The target is a STAS domain-containing protein from an unclassified Streptomyces.

Target sequence: MTVRTMFSRVPGTRRLLCRGELDTDTVPALAELAEEARTDETGPLVLDMREVTFADSSAVNLLVGLRRDGPVVLIGPLSPSTRRVLEITGVLHFLEVVHADRATGGLAGGR

Starting nanobody, numbered sequentially along the chain: QVQLVESGGGLVQAGGSLRLSCGASGTNVRIYSAGWYRQASGKQRELVASITSDGSTKYADSVKGRFTISRDNAKNTVYLQMNSLKPEDTAVYYCKALLKYGNVYEIYWGQGTQVTVSS

Predicted structure:
């Protein structure tokens, strides 16, 4: 059963909620949300990756480009496959990953 | 409520034509990108044609030159013009679209529309 792909921006913030697959078909939409968030708000771009089930080289390229343009924080835990892709490509070298505490609802990046 | 609805399927003789439509409806909803897929009985679902947000298109080799995907952003609709139909084109045709509404992008599938090509 495939998780339905959905990306959304939390209104008034630079938080993007990501679910499903980040690939060549979906990454352009996520890039658009990121650009809108950076245009409309200030502070680090926060990508909630907890429900991402797949990421490929297009996702890696997006994350590299976003980090080049400003601070980026990922909210984990990342799925094992997503973490492996980001580790192998070296992307985690450039990005902060913050784990949300399930008990507190703590999307505490930037607390 | 966001919906993605296909229409235009039916029964047609070999050599004939059909035009499938896929419309998105809902408050402030727009089609960002879309594709048509088909599934013949006992087969895996396959991409037939796709169209990006900037209008670039791709086609399966089996339909090139016969099928044309297009979009009308004002009507929030994607079309598949199917010409020179063959019995091998018989399948359920599904629209898949990445829809934008508010601050959300989300993939939707239509329910499917049957296309049957008789010899």
């Amino acid at each position: 059963m495939t998780v339905r792909t959905m990306f959304s921006r939390v209104p008034g913030t630079r938080r993007l909620l990501c679910r499903g697959e980040l690939d060549t078909d979906t990454v352009p939409a996520l890039a658009e949300l990121a650009e809108e968030a950076r245009t409309d708000e200030t502070g680090p771009l926060v990508l909630d990756m907890r429900e991402v089930t797949f990421a490929d080289s297009s996702a890696v390229n997006l994350l590299v480009g976003l980090r080049r343009d400003g601070p980026v924080v990922l909210i984990g835990p990342l799925s094992p496959s997503t973490r492996r892709v980001l580790e192998i490509t070296g992307v985690l070298h450039f990005l902060e990953v913050v784990h949300a505490d399930r008990a507190t609802g703590g999307l505490a990046g930037g607390r | 409520q966001v919906q993605l609805v296909e229409s235009g399927g039916g029964l047609v003789q070999a050599g004939g034509s059909l035009r499938l439509s896929c419309g998105a409806s809902g408050t402030n909803v727009r089609i960002y990108s879309a594709g048509w897929y088909r599934q013949a009985s006992g087969k895996q679902r396959e991409l037939v044609a796709s169209i990006t947000s900037d209008g670039s298109t791709k086609y399966a080799d089996s339909v090139k030159g016969r099928f044309t995907i297009s979009r009308d952003n004002a009507k929030n609709t994607v079309y598949l013009q199917m010409n020179s139909l063959k019995p091998e084109d018989t399948a359920v045709y599904y629209c898949k679209a990445l829809l934008k509404y508010g601050n959300v992008y989300e993939i939707y599938w239509g329910q499917g529309t049957q296309v049957t090509v008789s010899s």

All structures and outcomes here are predicted by computation, and none has been checked by experiment.

The first variant is Y32S, in the binder's CDR1. Tyr32 rests against Pro28, Ala29 and Glu32 of a target helix and hydrogen-bonds to that glutamate. The mutation is predicted to be damaging. Serine only grazes Ala29, probably being too short to cover the helix, and binder Glu106 loses its salt bridge to target Arg19.

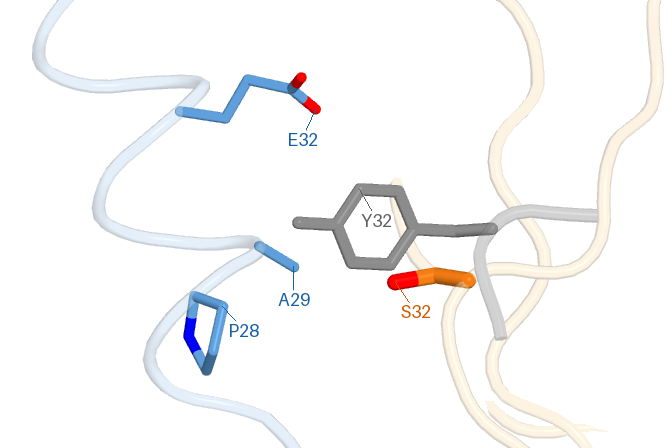
Y32S beside target Pro28, Ala29 and Glu32, with the old side chain gray, the new one orange and target residues blue, as in all close-ups. These views use one predicted model apiece and draw its polar contacts as dashes; the description keeps to bonds found in a majority of the models.

V104Y alters a CDR3 valine that lies against Met6 and Ser8 of a target strand. It is predicted to be severely damaging. No reliable binding pose emerges, perhaps because the site cannot accommodate a large ring.

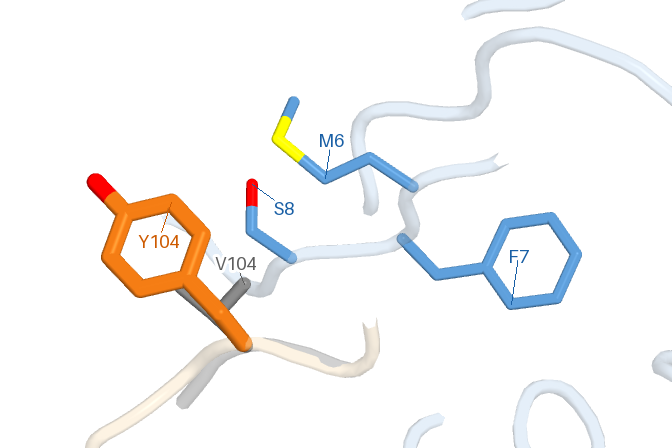
V104Y with target Met6, Phe7 and Ser8.

Further along CDR3, Y108D replaces a tyrosine in marginal contact with target Arg4. The prediction is that this is damaging. Aspartate forms a salt bridge with Arg4, but binder Glu106 loses its bridge to target Arg19, so the new charge pair may be only a trade.

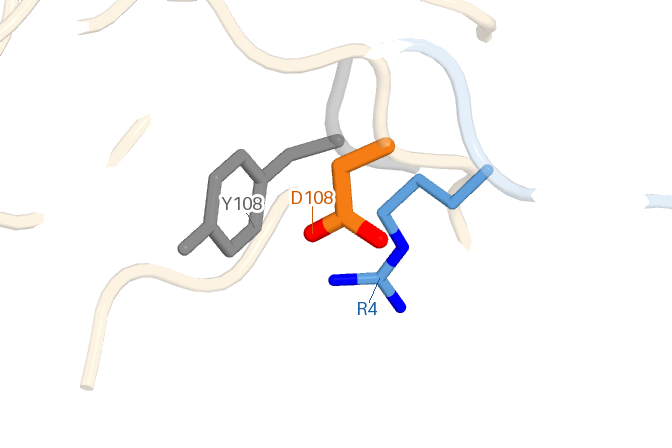
Y108D near target Arg4.

Next comes I107L. The CDR3 isoleucine contacts target Thr5 and shares a backbone hydrogen bond with it. This mutation is predicted to be advantageous, and the variant becomes the running best. Leucine keeps both interactions and adds a backbone hydrogen bond to target Arg4. Target Asp25 also gains a hydrogen bond from binder Tyr37 and a salt bridge from binder Lys96, suggesting that the nanobody settles a little differently.

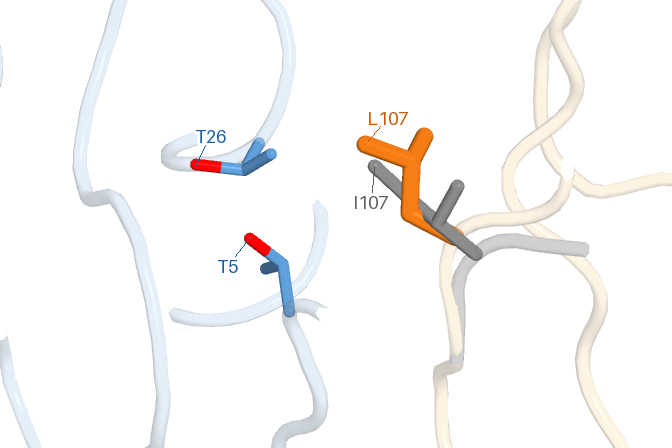
I107L with target Thr5 and Thr26.

With Leu107 in place, Y105T changes a CDR3 residue that spans two target elements. Tyr105 pairs its backbone with Phe7 in the strand, while its side chain lies on helix residues Ala29 and Leu33 and hydrogen-bonds to Glu32. Threonine is predicted to be highly damaging. Only the backbone bond survives, and a new salt bridge from binder Lys100 to target Glu32 apparently cannot make up for the lost ring.

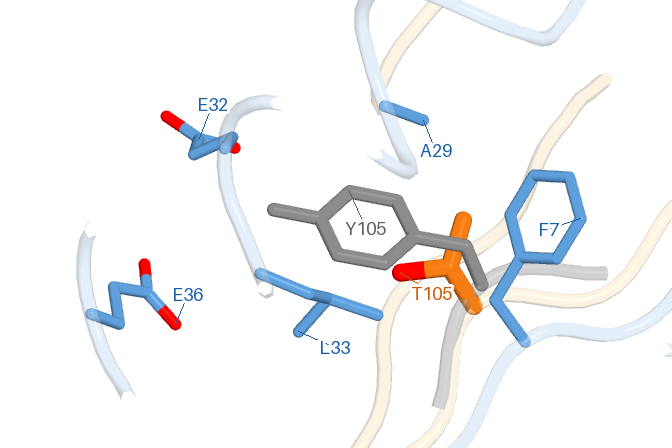
Y105T among target Phe7, Ala29, Glu32, Leu33 and Glu36.

Y105H puts a different ring in place of the same tyrosine bridging strand and helix. It is predicted to be damaging, though less so than threonine. Histidine retains all the tyrosine's partners, and binder Lys100 again reaches target Glu32. The contacts do not explain the decline, but a smaller, more polar ring may fit this greasy patch less well.

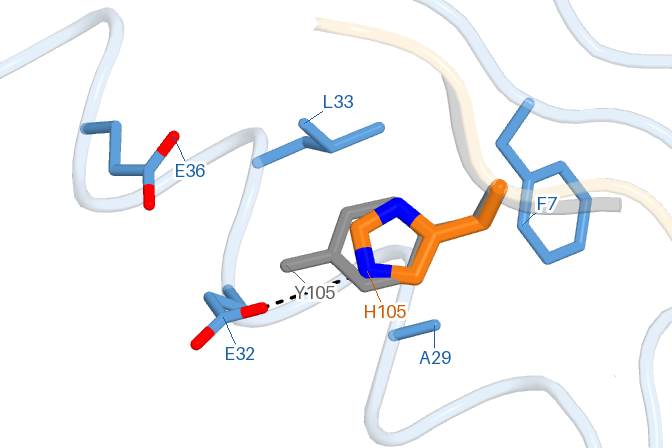
Y105H among target Phe7, Ala29, Glu32, Leu33 and Glu36.

Y32M returns to CDR1, where the tyrosine in the running best covers target Pro28, Ala29 and Glu32 and hydrogen-bonds to the Pro28 backbone. The predicted effect is very damaging, and the complex has no dependable pose. Taken with serine, this suggests that neither a hydroxyl nor hydrophobic bulk alone replaces tyrosine.

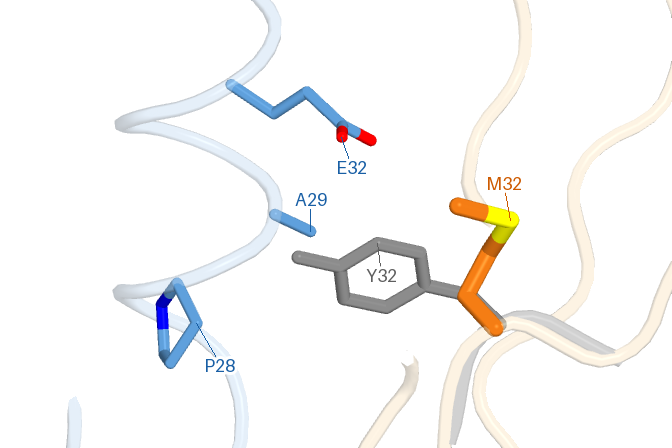
Y32M, overlaid on the earlier design's pose, with target Pro28, Ala29 and Glu32.

The next variant combines K96T and V104A in CDR3. Lys96 forms a salt bridge with target Asp25, and Val104 touches target Met6 and Ser8. Together the mutations are predicted to be severely damaging, leaving the pose uncertain. Both shorten a contacting side chain, and their effects cannot be separated.

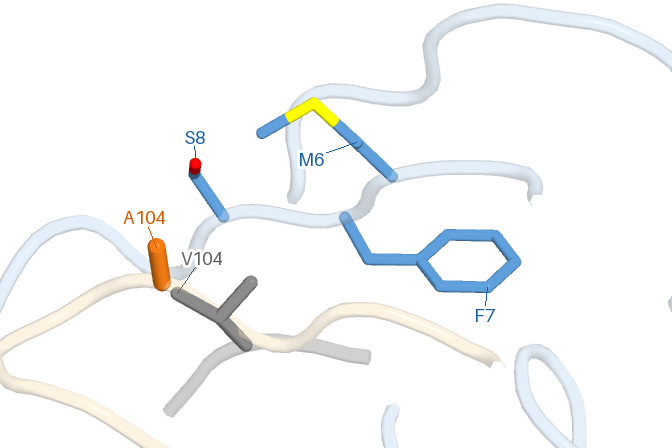
V104A with target Met6, Phe7 and Ser8.

K100I and Y108R also come as a CDR3 pair. Lys100 makes a salt bridge with Glu36 on the target helix, and Tyr108 now leans on target Arg4. The combination is predicted to be strongly damaging. Ile100 finds no lasting partner, Arg108 brings positive charge up against Arg4, and binder Asn103 no longer packs against target Arg9. The lost attraction and the added repulsion could both contribute.

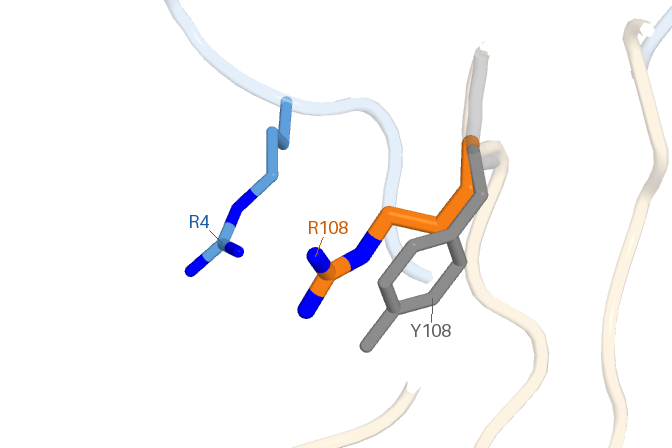
Y108R near target Arg4.

K96D reverses the charge of the binder lysine paired with target Asp25. This is predicted to be very damaging. The nanobody cannot be placed reliably, plausibly because two carboxylates would face each other.

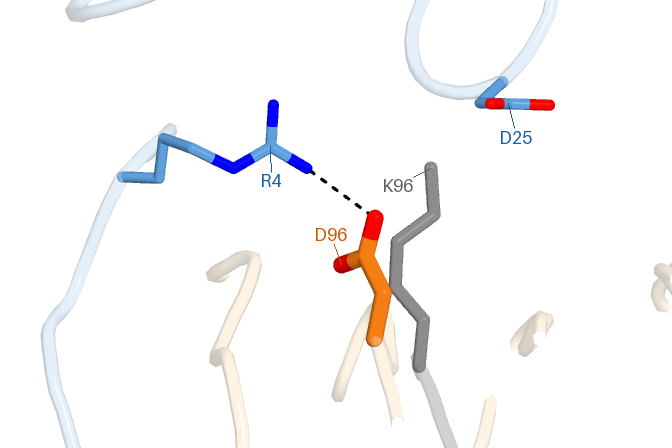
K96D with target Arg4 and Asp25.

K100R exchanges the binder lysine that pairs with target Glu36 for another basic residue. The mutation is predicted to be advantageous and joins Leu107 in the running best. Arginine bridges to both Glu32 and Glu36, one helical turn apart, probably because its broad guanidinium group can serve two carboxylates at once.

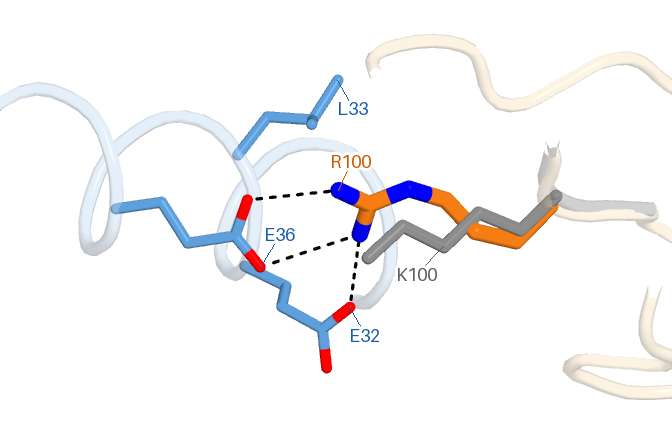
K100R beside target Glu32, Leu33 and Glu36.

R100Y then puts an aromatic residue in place of that doubly paired arginine. The predicted result is highly damaging. Tyrosine merely brushes target Glu36, and binder Tyr105 loses its hydrogen bond to target Glu32, although binder Leu107 recovers a backbone bond to target Arg4. A neutral ring seems a poor match for this acidic face.

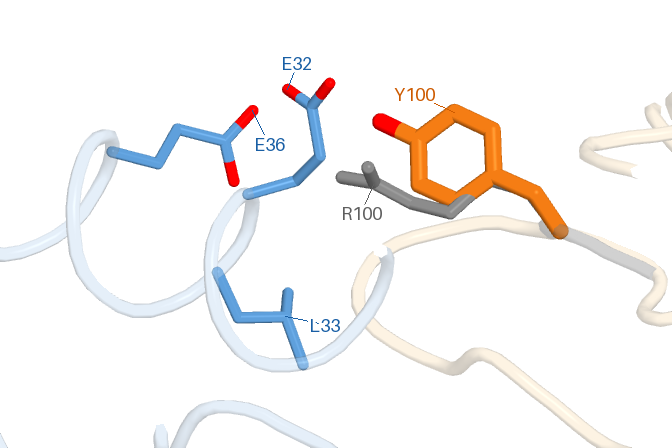
R100Y beside target Glu32, Leu33 and Glu36.

V104T and L107V are made together. Val104 sits on target Met6 and Ser8, while Leu107 contacts target Thr5 and bonds to its backbone. The pair is predicted to be advantageous, and both mutations enter the running best. Threonine, shaped much like valine, keeps the packing and adds a hydrogen bond to Ser8, and Val107 preserves the Thr5 contacts. The new bond may help, but neither mutation is tested alone. The salt bridge from binder Lys96 to target Asp25 disappears, so it appears dispensable here.

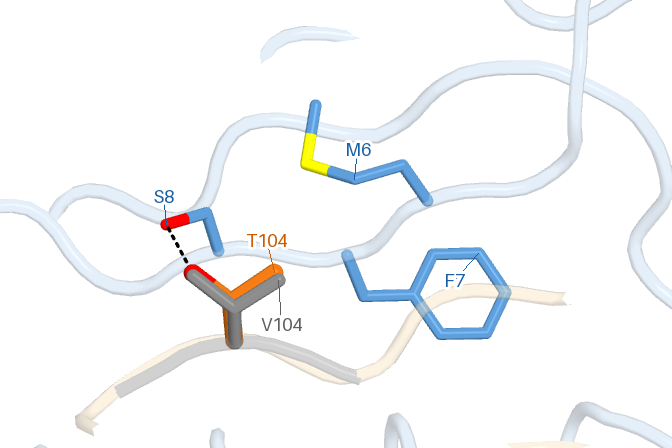
V104T with target Met6, Phe7 and Ser8.

R100H again replaces the arginine that bridges target Glu32 and Glu36. Histidine is predicted to be damaging. Shorter and mostly uncharged, it holds no persistent contact, which likely explains the decline. Target Glu32 also loses a salt bridge from binder Arg30, while gaining packing and a hydrogen bond from binder Tyr32.

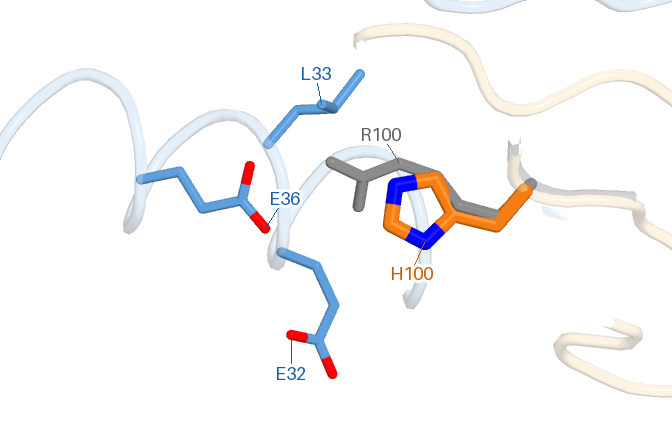
R100H beside target Glu32, Leu33 and Glu36.

R100Y is now combined with Y108N, changing the glutamate-bridging arginine and a tyrosine that only skims target Arg4. This variant is predicted to be severely damaging. Tyr100 has no stable contact, and Asn108 remains marginal. Binder Tyr32 again engages target Glu32 as binder Arg30 lets go, and binder Thr104 stops packing on target Ser8. R100Y alone was very damaging earlier, so it is the likelier cause.

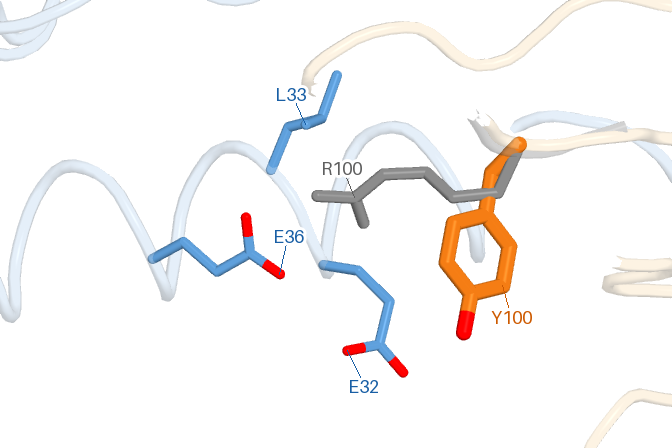
R100Y beside target Glu32, Leu33 and Glu36.

N103Y alters a CDR3 asparagine that lies against target Arg9 and shares a backbone hydrogen bond with it. The mutation is predicted to be tolerated, with essentially no change, and the running best keeps asparagine. Tyrosine retains both interactions and also reaches target Pro11. This position probably contributes mainly through its backbone.

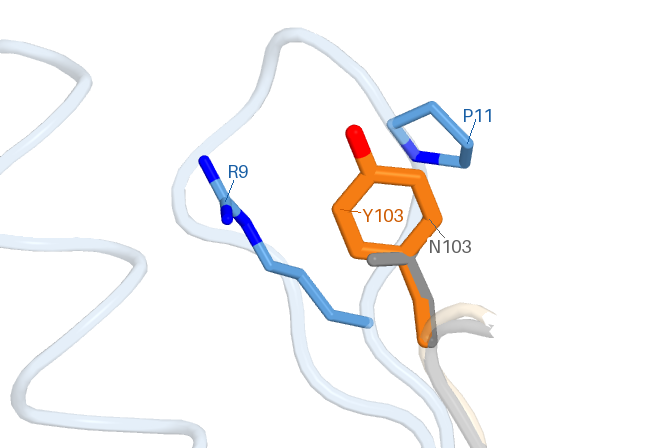
N103Y with target Arg9 and Pro11.

Y105R replaces the tyrosine that pairs with target Phe7, covers Ala29 and Leu33, and hydrogen-bonds to Glu32. Arginine is predicted to be strongly damaging. It keeps the backbone bond, packs on all three nonpolar residues and forms salt bridges with Glu32 and Glu36. Elsewhere, binder Tyr32 gains a bond to the target Pro28 backbone, but binder Arg30 loses target Glu32 and binder Thr104 loses its packing on target Ser8. Arg105 may compete with neighboring arginines, and, like threonine and histidine, may fill the site less well than tyrosine.

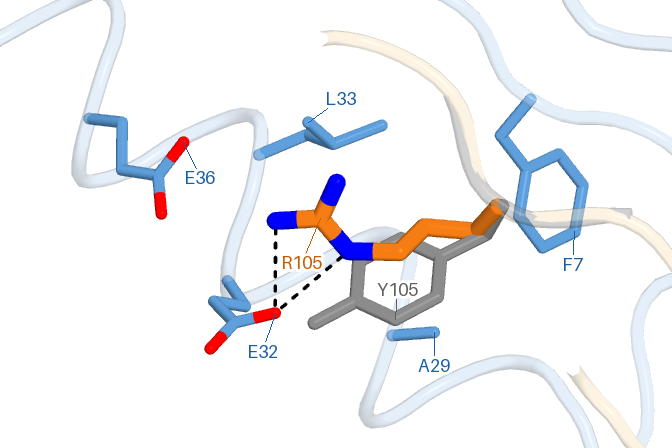
Y105R among target Phe7, Ala29, Glu32, Leu33 and Glu36.

The best design overall carries K100R, V104T and I107V, the last reached by way of leucine. It is predicted to be far better than the starting nanobody, with a confidently modelled interface.

Final sequence: QVQLVESGGGLVQAGGSLRLSCGASGTNVRIYSAGWYRQASGKQRELVASITSDGSTKYADSVKGRFTISRDNAKNTVYLQMNSLKPEDTAVYYCKALLRYGNTYEVYWGQGTQVTVSS

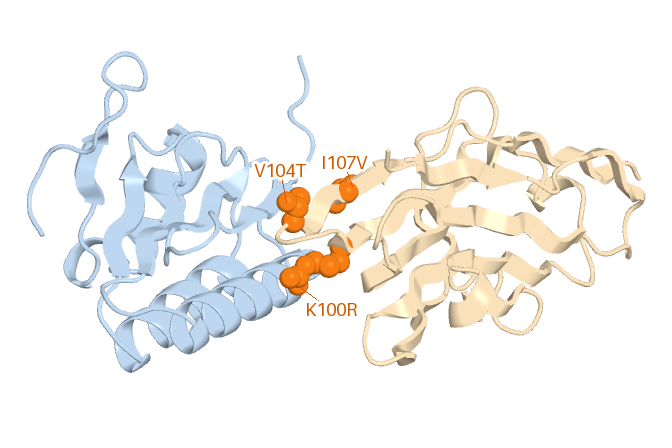
The final complex, with the target pale blue, the binder pale orange and side chains that differ from the start as orange spheres.

For this target, the predictions favor a CDR3 that runs along the target strand, with binder positions 103, 105 and 107 making backbone hydrogen bonds to Arg9, Phe7 and Thr5. Position 103 accepts asparagine or tyrosine. The best design has a compact threonine at 104 bonding to target Ser8, a glutamate at 106 paired with target Arg4, and a small aliphatic valine at 107. Against the target helix, the predictions favor tyrosines at binder positions 32 and 105 over Pro28, Ala29 and Leu33. They also favor arginine at 100 to bridge Glu32 and Glu36, with binder Arg30 pairing with Glu32 as well.

The predictions argue against replacing either of those tyrosines, removing the positive charge at 100, placing a bulky ring at 104, or introducing aspartate at 96 or 108. Extra salt bridges alone are a poor guide, since several variants gain them and still fare worse.